# Designing a nanobody against a bacterial Rieske domain-containing protein

Target, a bacterial Rieske domain-containing protein: MGARCSAAAVRWDAGASADVPERGRLVVDAGETSVGIFRIDGALHAYENRCAHAGGPICQGLMVPRVVELLDERRAIIGSAFDETDLNIACPWHGAEYSIRTGRHAGKPAIALRRIPVEEVGGRIYVIA

Starting nanobody, numbered sequentially along the chain: QVKLEESGGGLVQAGGSLRLSCAASGSTSSIDYMGWFRQAPGKEREFVADISWKTGRPYYADSVKGRFTIYRDNYKNTVYLQMNSLKPEDTAVYYCNALTWSSPDDYWGQGTQVTVSS

Predicted complex (target, then binder):
């Protein structure tokens, strides 16, 4: 089976670097692919705007801190806290949460958003989709 | 492309320690994160820890926080996982993982077995 048609990926100018400030986002169309672009700790991360659960517009969801389970010495859960330094994005349809820095589902890391290659060159952002 | 080679697995008694190493080669300038997943027989592969290549900041699964420490050697493109206070529940094949800004795909090592006996 020849795979000569290796996804006709195109380099799209997604906008200015200033359009995605720290902890900010930008959602753009790269042809037929909707792409969300996020900046976390200075680095860009881009994903297809399609939740792995039901296909909802994940990149337009609410950015929330990761919930951390508080454990006693016997490892029993005694409460919850927020890690304000580790952000998730919550799908607006069903609330599934994914790590913004990795795209992985918060509870089942084998489930993930489709990562989109992203570059920052000369004050411009490019995605490969 | 990034190639990952793990080492350091083995058999250890509960309460003991091991250190895993993972060396990256190839197109390493594009690494965002390197770290570790593990998979016990009959279970899904799960996240353990990773570290940002840009900032050096570590991230941990709740089940290992306080017992495991991830750190890197920038000059060798190598990440280490110091595993202390090991429990039988930590028994698994540990896989090195890398994410890059230039590829949609994860990179994986071959895995190294860690066995913790009671």
């Amino acid at each position: 089976m020849g795979a000569r048609c290796s996804a006709a990926a195109v380099r799209w100018d997604a906008g200015a670097s200033a359009d995605v400030p720290e902890r900010g986002r930008l959602v753009v169309d790269a042809g037929e692919t909707s792409v969300g672009i996020f900046r976390i700790d200075g680095a860009l991360h881009a994903y297809e705007n399609r939740c792995a659960h039901a296909g909802g517009p994940i990149c337009q969801g609410l950015m929330v801190p990761r919930v951390v389970e508080l454990l006693d010495e016997r490892r029993a859960i005694i409460g919850s806290a927020f890690d304000e330094t580790d952000l998730n994005i919550a799908c607006p349809w069903h609330g599934a949460e994914y790590s913004i820095r990795t795209g992985r589902h918060a509870g089942k890391p084998a489930i993930a958003l489709r990562r989109i290659p992203v570059e920052e060159v000369g004050g411009r952002i490019y995605v490969i989709a | 492309q990034v190639k990952l080679e793990e080492s350091g697995g083995g058999l250890v008694q509960a309460g003991g320690s091991l250190r895993l190493s993972c060396a990256a080669s190839g197109s390493t300038s594009s690494i965002d994160y390197m770290g570790w997943f593990r998979q016990a027989p009959g279970k899904e592969r799960e996240f353990v820890a990773d570290i940002s290549w840009k900032t050096g900041r570590p991230y941990y699964a709740d089940s290992v926080k306080g017992r495991f420490t991830i750190y890197r050697d920038n000059y060798k493109n190598t990440v280490y996982l110091q595993m202390n206070s090991l429990k039988p529940e930590d028994t698994a094949v540990y896989y090195c993982n890398a994410l890059t800004w230039s590829s949609p795909d994860d990179y994986w090592g071959q895995g190294t077995q860690v066995t913790v006996s009671s």

All structures and binding outcomes here are computer predictions, not laboratory measurements.

## The binding loops and the target's arginines

When L99I is introduced into CDR3 of the starting nanobody, predicted binding holds steady. The leucine rests against target T102, R104 and R115. Isoleucine, equally hydrophobic but branched closer to the backbone, keeps T102 and R115 and lets go of R104. Binder Y59 also loses its hydrogen bond to target D41. These losses appear to cost little, and the starting design remains the parent sequence, on which the next candidate is built.

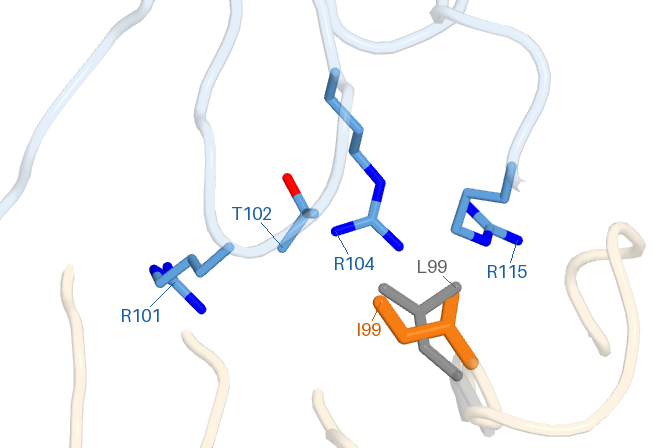
L99I beside target R101, T102, R104 and R115, with the old side chain gray, the new one orange and target residues blue. Only one of the repeated predictions is pictured each time, with dashes for its possible hydrogen bonds; the text follows the consensus of the predictions, so the two can differ.

Together, Y59W in CDR2 and W101S in CDR3 make predicted binding stronger. W59 lies against target D86 and R101, as the tyrosine does, but offers a broader ring. Binder position 101 hydrogen-bonds to target V118 backbone to backbone, so that link survives the change to serine. Binder D62 loses its salt bridge to target R66. The larger ring at 59 may help, but neither mutation can be credited alone. Both enter the parent sequence.

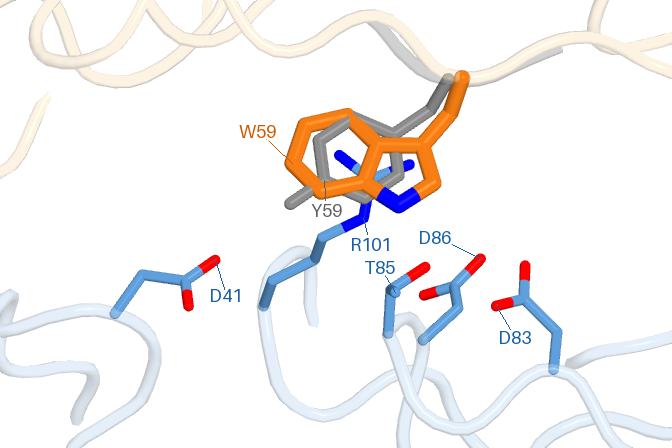
Y59W beside target D41, D83, T85, D86 and R101.

Combining Y33W in CDR1 with L99I is predicted to impair binding severely, and the model can no longer place the nanobody with confidence. In the parent, Y33 sits against target H45 and R101, and L99 against T102 and R115. Since L99I is tolerated in the starting design, suspicion falls on the bulkier tryptophan, though this candidate does not isolate it. Neither mutation is kept.

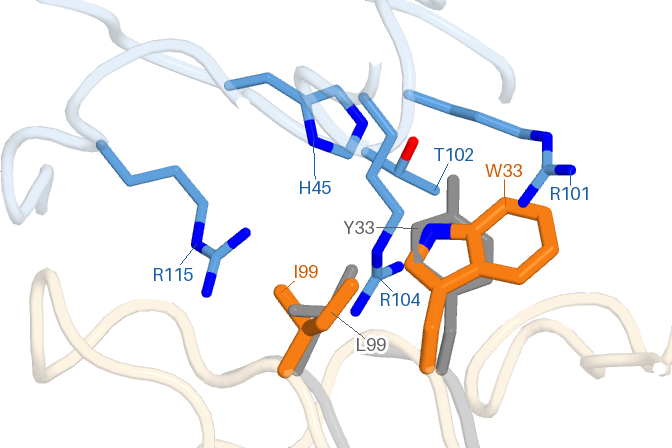
Y33W and L99I with target H45, R101, T102, R104 and R115.

## CDR2 and its neighboring loops

The W59D mutation greatly compromises predicted affinity for the target, leaving no reliable bound structure. It removes the ring that covers target D86 and R101 and puts a short, negative side chain in its place. An aspartate might seem a good partner for the arginine, but D86 is negative too. Lost surface and charge repulsion are both plausible causes, and W59 stays.

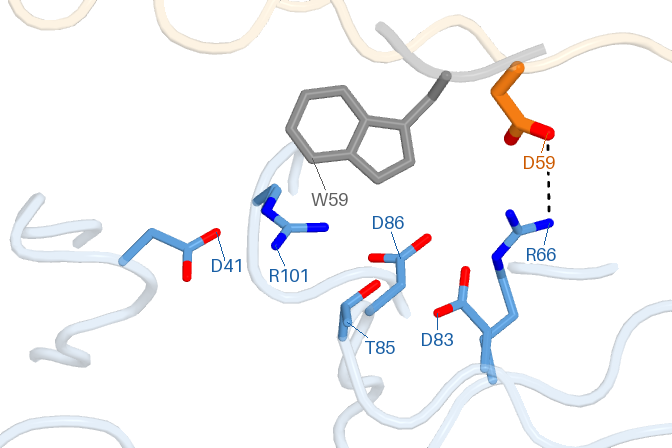
W59D beside target D41, R66, D83, T85, D86 and R101.

Due to Y33W and W59P, the predicted interaction is badly undermined, and the binding position becomes uncertain. Both original rings touch target R101, with Y33 also meeting H45 and W59 meeting D86. Proline cannot supply a tryptophan's flat face and restricts the backbone, while tryptophan at 33 needs more room. Either could be responsible, and the parent sequence is unchanged.

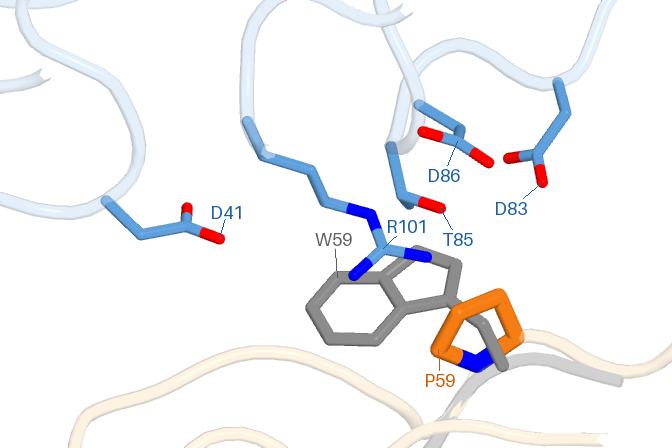
W59P, laid onto the parent's pose, with target D41, D83, T85, D86 and R101.

With D50E in CDR2, the binder is expected to bind far less tightly, and no dependable complex emerges. D50 forms a salt bridge with target R101, the arginine that binder Y33 and W59 also touch. Glutamate keeps the charge but is one carbon longer, which suggests that the placement of the carboxylate matters here. The aspartate is retained.

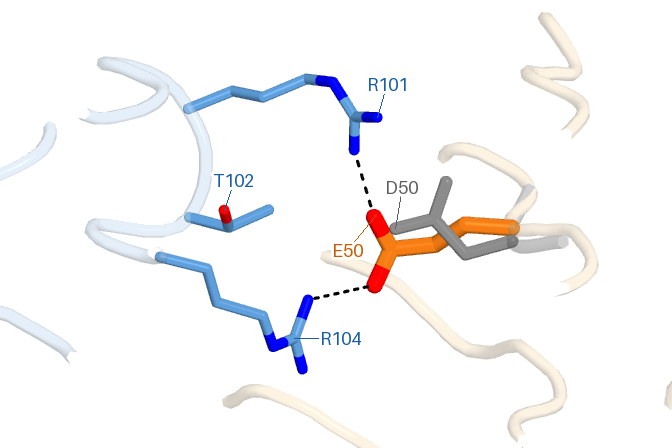
D50E beside target R101, T102 and R104.

When P104S is introduced into CDR3 of the parent sequence, modelled binding stays about level. The proline leans on target P117, whereas the serine hydrogen-bonds to the backbone of target R115. Elsewhere, binder R57 gains hydrogen bonds to target T85, and binder D62 is no longer close to the like-charged target E69. Trading a nonpolar contact for polar ones seems to come out even, so P104 is kept.

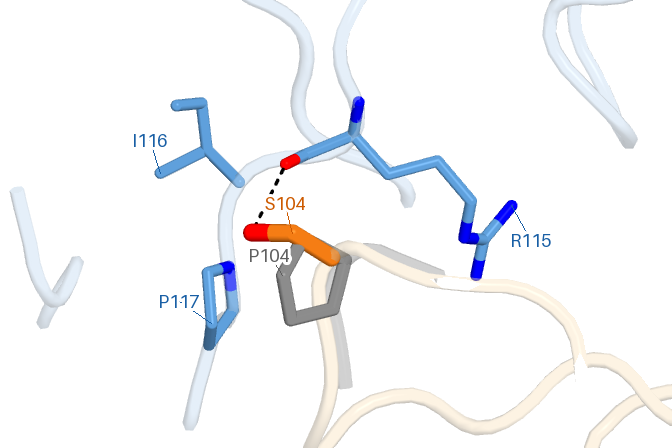
P104S beside target R115, I116 and P117.

D50T makes predicted binding much weaker, with no trustworthy arrangement of the two proteins. Threonine is small and polar, but it is neutral and cannot form the aspartate's salt bridge with target R101. Taken with D50E, this suggests that the site needs both a negative charge and the right length. The parent keeps D50.

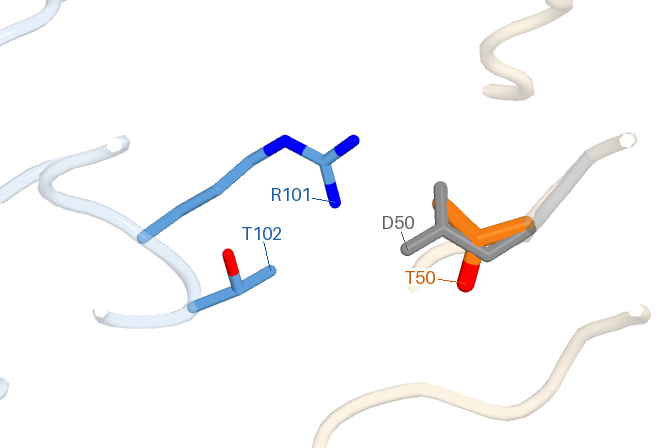
D50T, laid onto the parent's pose, with target R101 and T102.

## CDR3 and the surface from target H45 to V118

S101L in CDR3 is predicted to improve binding. Leucine preserves the backbone hydrogen bond to target V118 and reaches the ring of target H45, which the serine does not. Binder Y33 also gains a hydrogen bond to H45 and binder D62 recovers its salt bridge with target R66, although binder N97 loses its hydrogen bond to target R104. Added nonpolar contact with H45 is a likely source of the gain, and L101 joins the parent sequence.

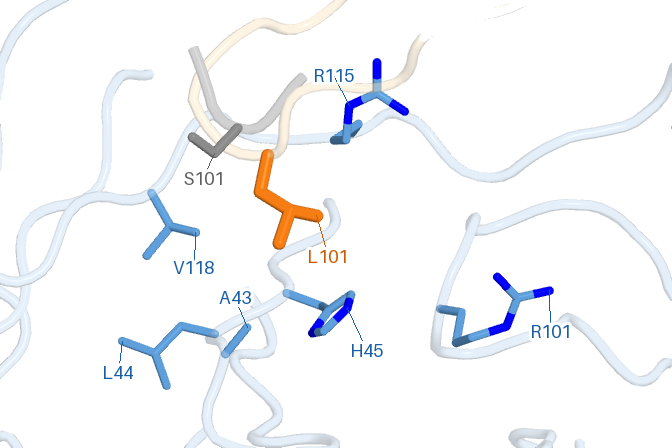
S101L beside target A43, L44, H45, R101, R115 and V118.

The paired mutations W59D and D106Q sharply compromise predicted affinity, and the model settles on no convincing complex. In this parent, W59 covers target D86 and R101 and hydrogen-bonds to the backbone of T85. D106, in CDR3, forms salt bridges with target R104 and R115, which neutral glutamine cannot do. Because W59D is already damaging alone, the effect of D106Q remains unknown. Both are discarded.

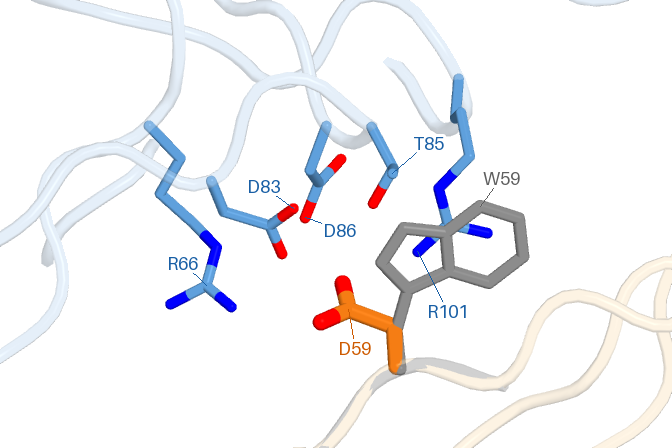
W59D, laid onto the parent's pose, with target R66, D83, T85, D86 and R101.

Due to L99I, now made in a parent carrying W59 and L101, the predicted interaction is reinforced. The leucine touches target T102 and R115, and the isoleucine only T102. Meanwhile, binder framework residue F37 comes against target P109, binder Y60 gains a backbone hydrogen bond to target R66, and binder D105 loses one to target R115. The contacts at 99 do not explain the gain, which may come from a small shift in how the nanobody sits. A mutation that is neutral in one background can thus help in another, and I99 is carried forward.

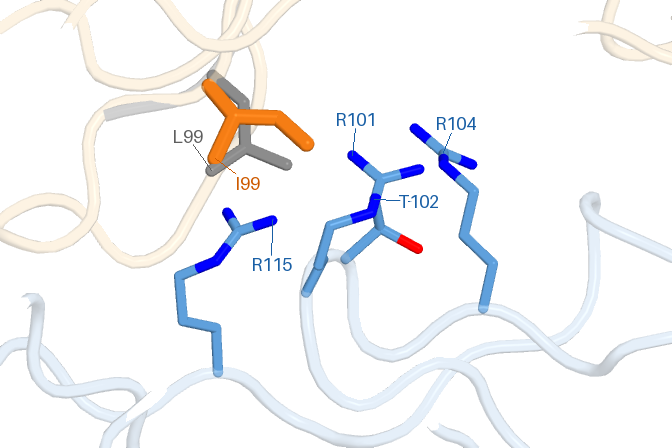
L99I beside target R101, T102, R104 and R115.

With L101S, the binder is expected to bind less tightly. The backbone bond to target V118 persists, but serine no longer touches target H45. Binder Y33 settles against H45, apparently without making up the difference, while binder R57 slips off target T85 and binder Y60 loses its bond to target R66. This reversal supports the earlier preference for leucine over serine, and L101 stays.

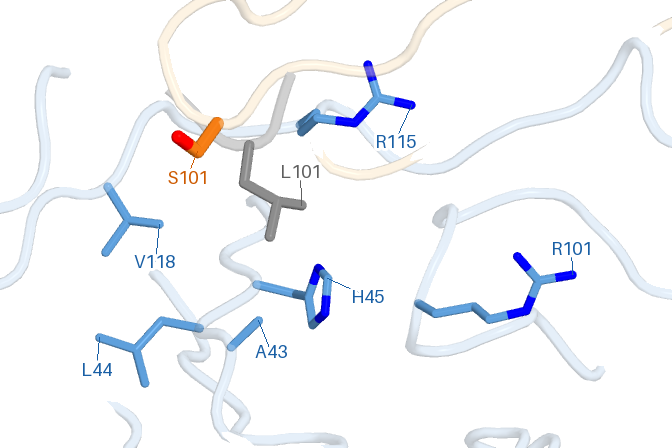
L101S beside target A43, L44, H45, R101, R115 and V118.

When D50H and L101H are introduced into the parent sequence, predicted binding declines steeply and the binding mode is left unresolved. Histidine at 50 removes the negative charge paired with target R101. At binder position 101, it puts a polar ring where leucine meets target H45. Given the other results at 50, D50H could be enough to explain this, so little can be said about L101H. Neither is adopted.

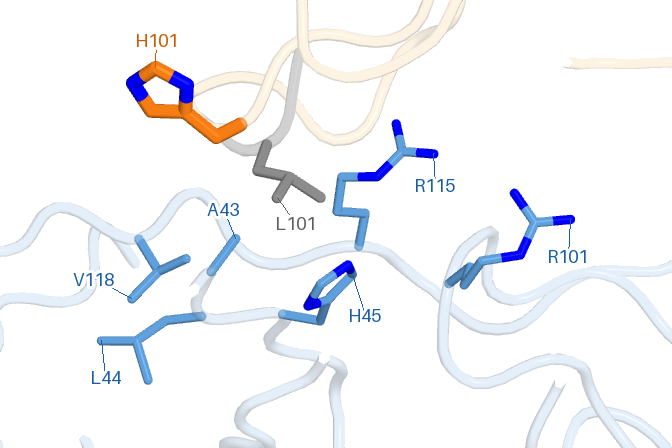
L101H, laid onto the parent's pose, with target A43, L44, H45, R101, R115 and V118.

## CDR1 and CDR2 around target H45 and R101

Y33I makes modelled binding far weaker, and no credible bound structure results. The tyrosine hydrogen-bonds to target H45 and lays its ring against target R101. Isoleucine has neither a hydroxyl nor an aromatic face, so hydrophobicity alone seems insufficient. Both candidates containing Y33W also fare poorly, which is consistent with a site that suits tyrosine's particular shape. Y33 remains.

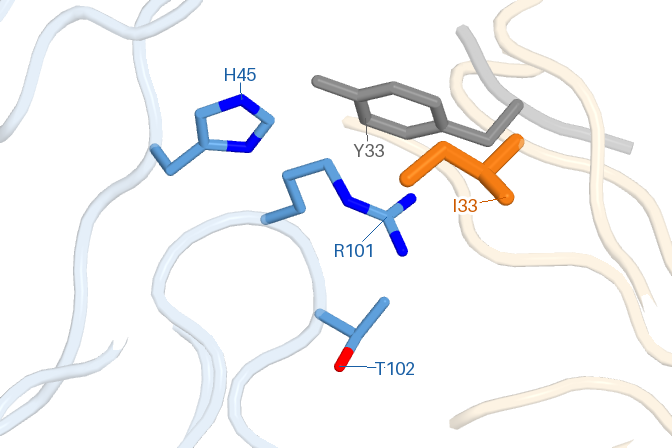
Y33I beside target H45, R101 and T102.

D50E, repeated in the current parent, is predicted to impair binding. This time the model does yield a complex, and the glutamate keeps the salt bridge to target R101. The only contact change elsewhere is that binder K87 is no longer near the like-charged target R75, which should not hurt. The contacts therefore do not explain the decline, though the longer side chain may form the bridge with poorer geometry. D50 is kept.

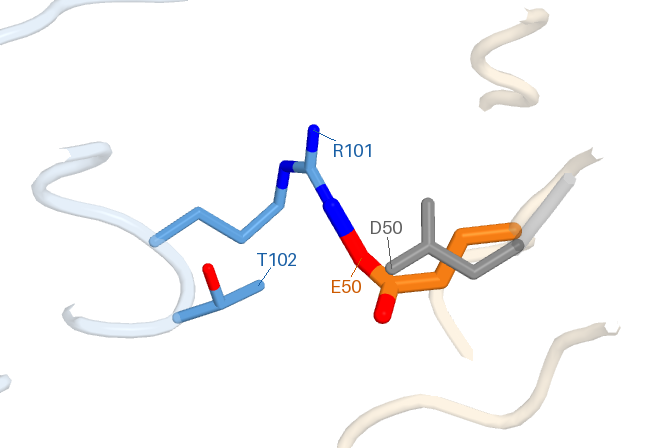
D50E beside target R101 and T102.

The D32Q mutation in CDR1 leaves predicted affinity about where it is. The aspartate has no lasting contact with the target, while the longer glutamine hydrogen-bonds to target H45 and the backbone of L44. Binder R57 trades its packing against target T85 for hydrogen bonds, binder W59 and Y60 lose hydrogen bonds to target T85 and R66 respectively, and binder K65 approaches the like-charged R66. Gains and losses may simply cancel, and the mutation is not kept.

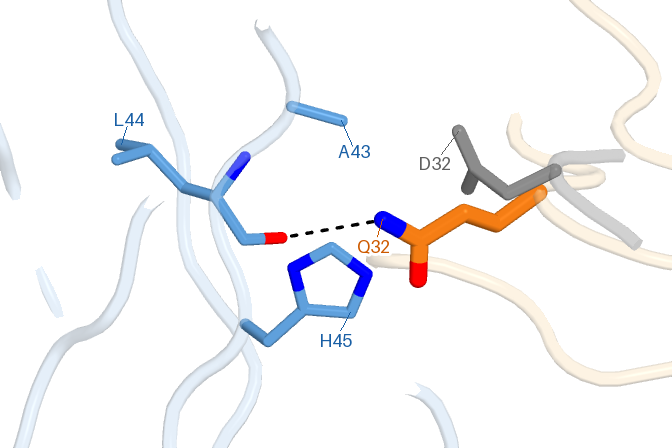
D32Q beside target A43, L44 and H45.

## What the target wants from a binder

The best design differs from the start by Y59W, L99I and W101L, the last reached by way of serine. It is predicted to bind far better than the starting nanobody, with a confidently modelled interface.

Final sequence: QVKLEESGGGLVQAGGSLRLSCAASGSTSSIDYMGWFRQAPGKEREFVADISWKTGRPWYADSVKGRFTIYRDNYKNTVYLQMNSLKPEDTAVYYCNAITLSSPDDYWGQGTQVTVSS

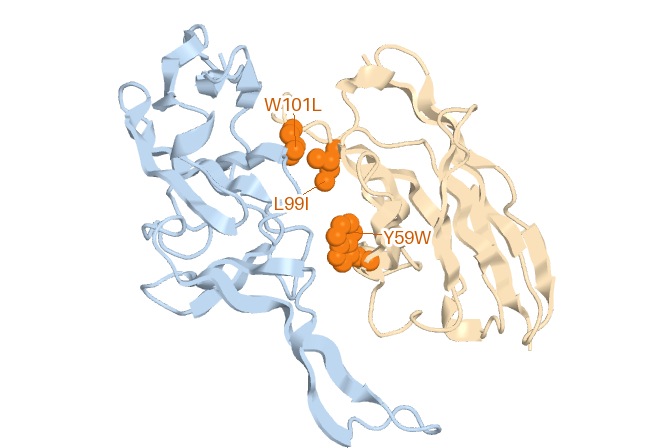
The final complex, with the target pale blue, the binder pale orange and the side chains that differ from the start as orange spheres.

Above all, the predictions favor surrounding target R101 with a short acid and aromatic rings. On the binder, that means aspartate at 50 for the salt bridge, tyrosine at 33 to engage target H45 as well, and a ring at 59 that also covers target D86. Tryptophan fills that last role in the best design, though its advantage over tyrosine is never tested alone.

In CDR3, they favor aliphatic side chains: leucine at 101, touching target H45 while its backbone bonds to V118, and isoleucine at 99 against target T102, whose benefit depends on the background. Binder D106 pairs with target R104 and R115, and binder D62 with target R66, but no candidate isolates their value. Binder positions 32 and 104 tolerate glutamine and serine respectively, yet the new hydrogen bonds bring no predicted gain.

The predictions argue against lengthening or neutralizing the acid at 50, replacing the ring at 33 with isoleucine or the ring at 59 with aspartate, and shrinking L101 to serine. Tryptophan at 33, proline at 59 and histidine at 50 or 101 also deserve caution, although they appear only alongside other mutations.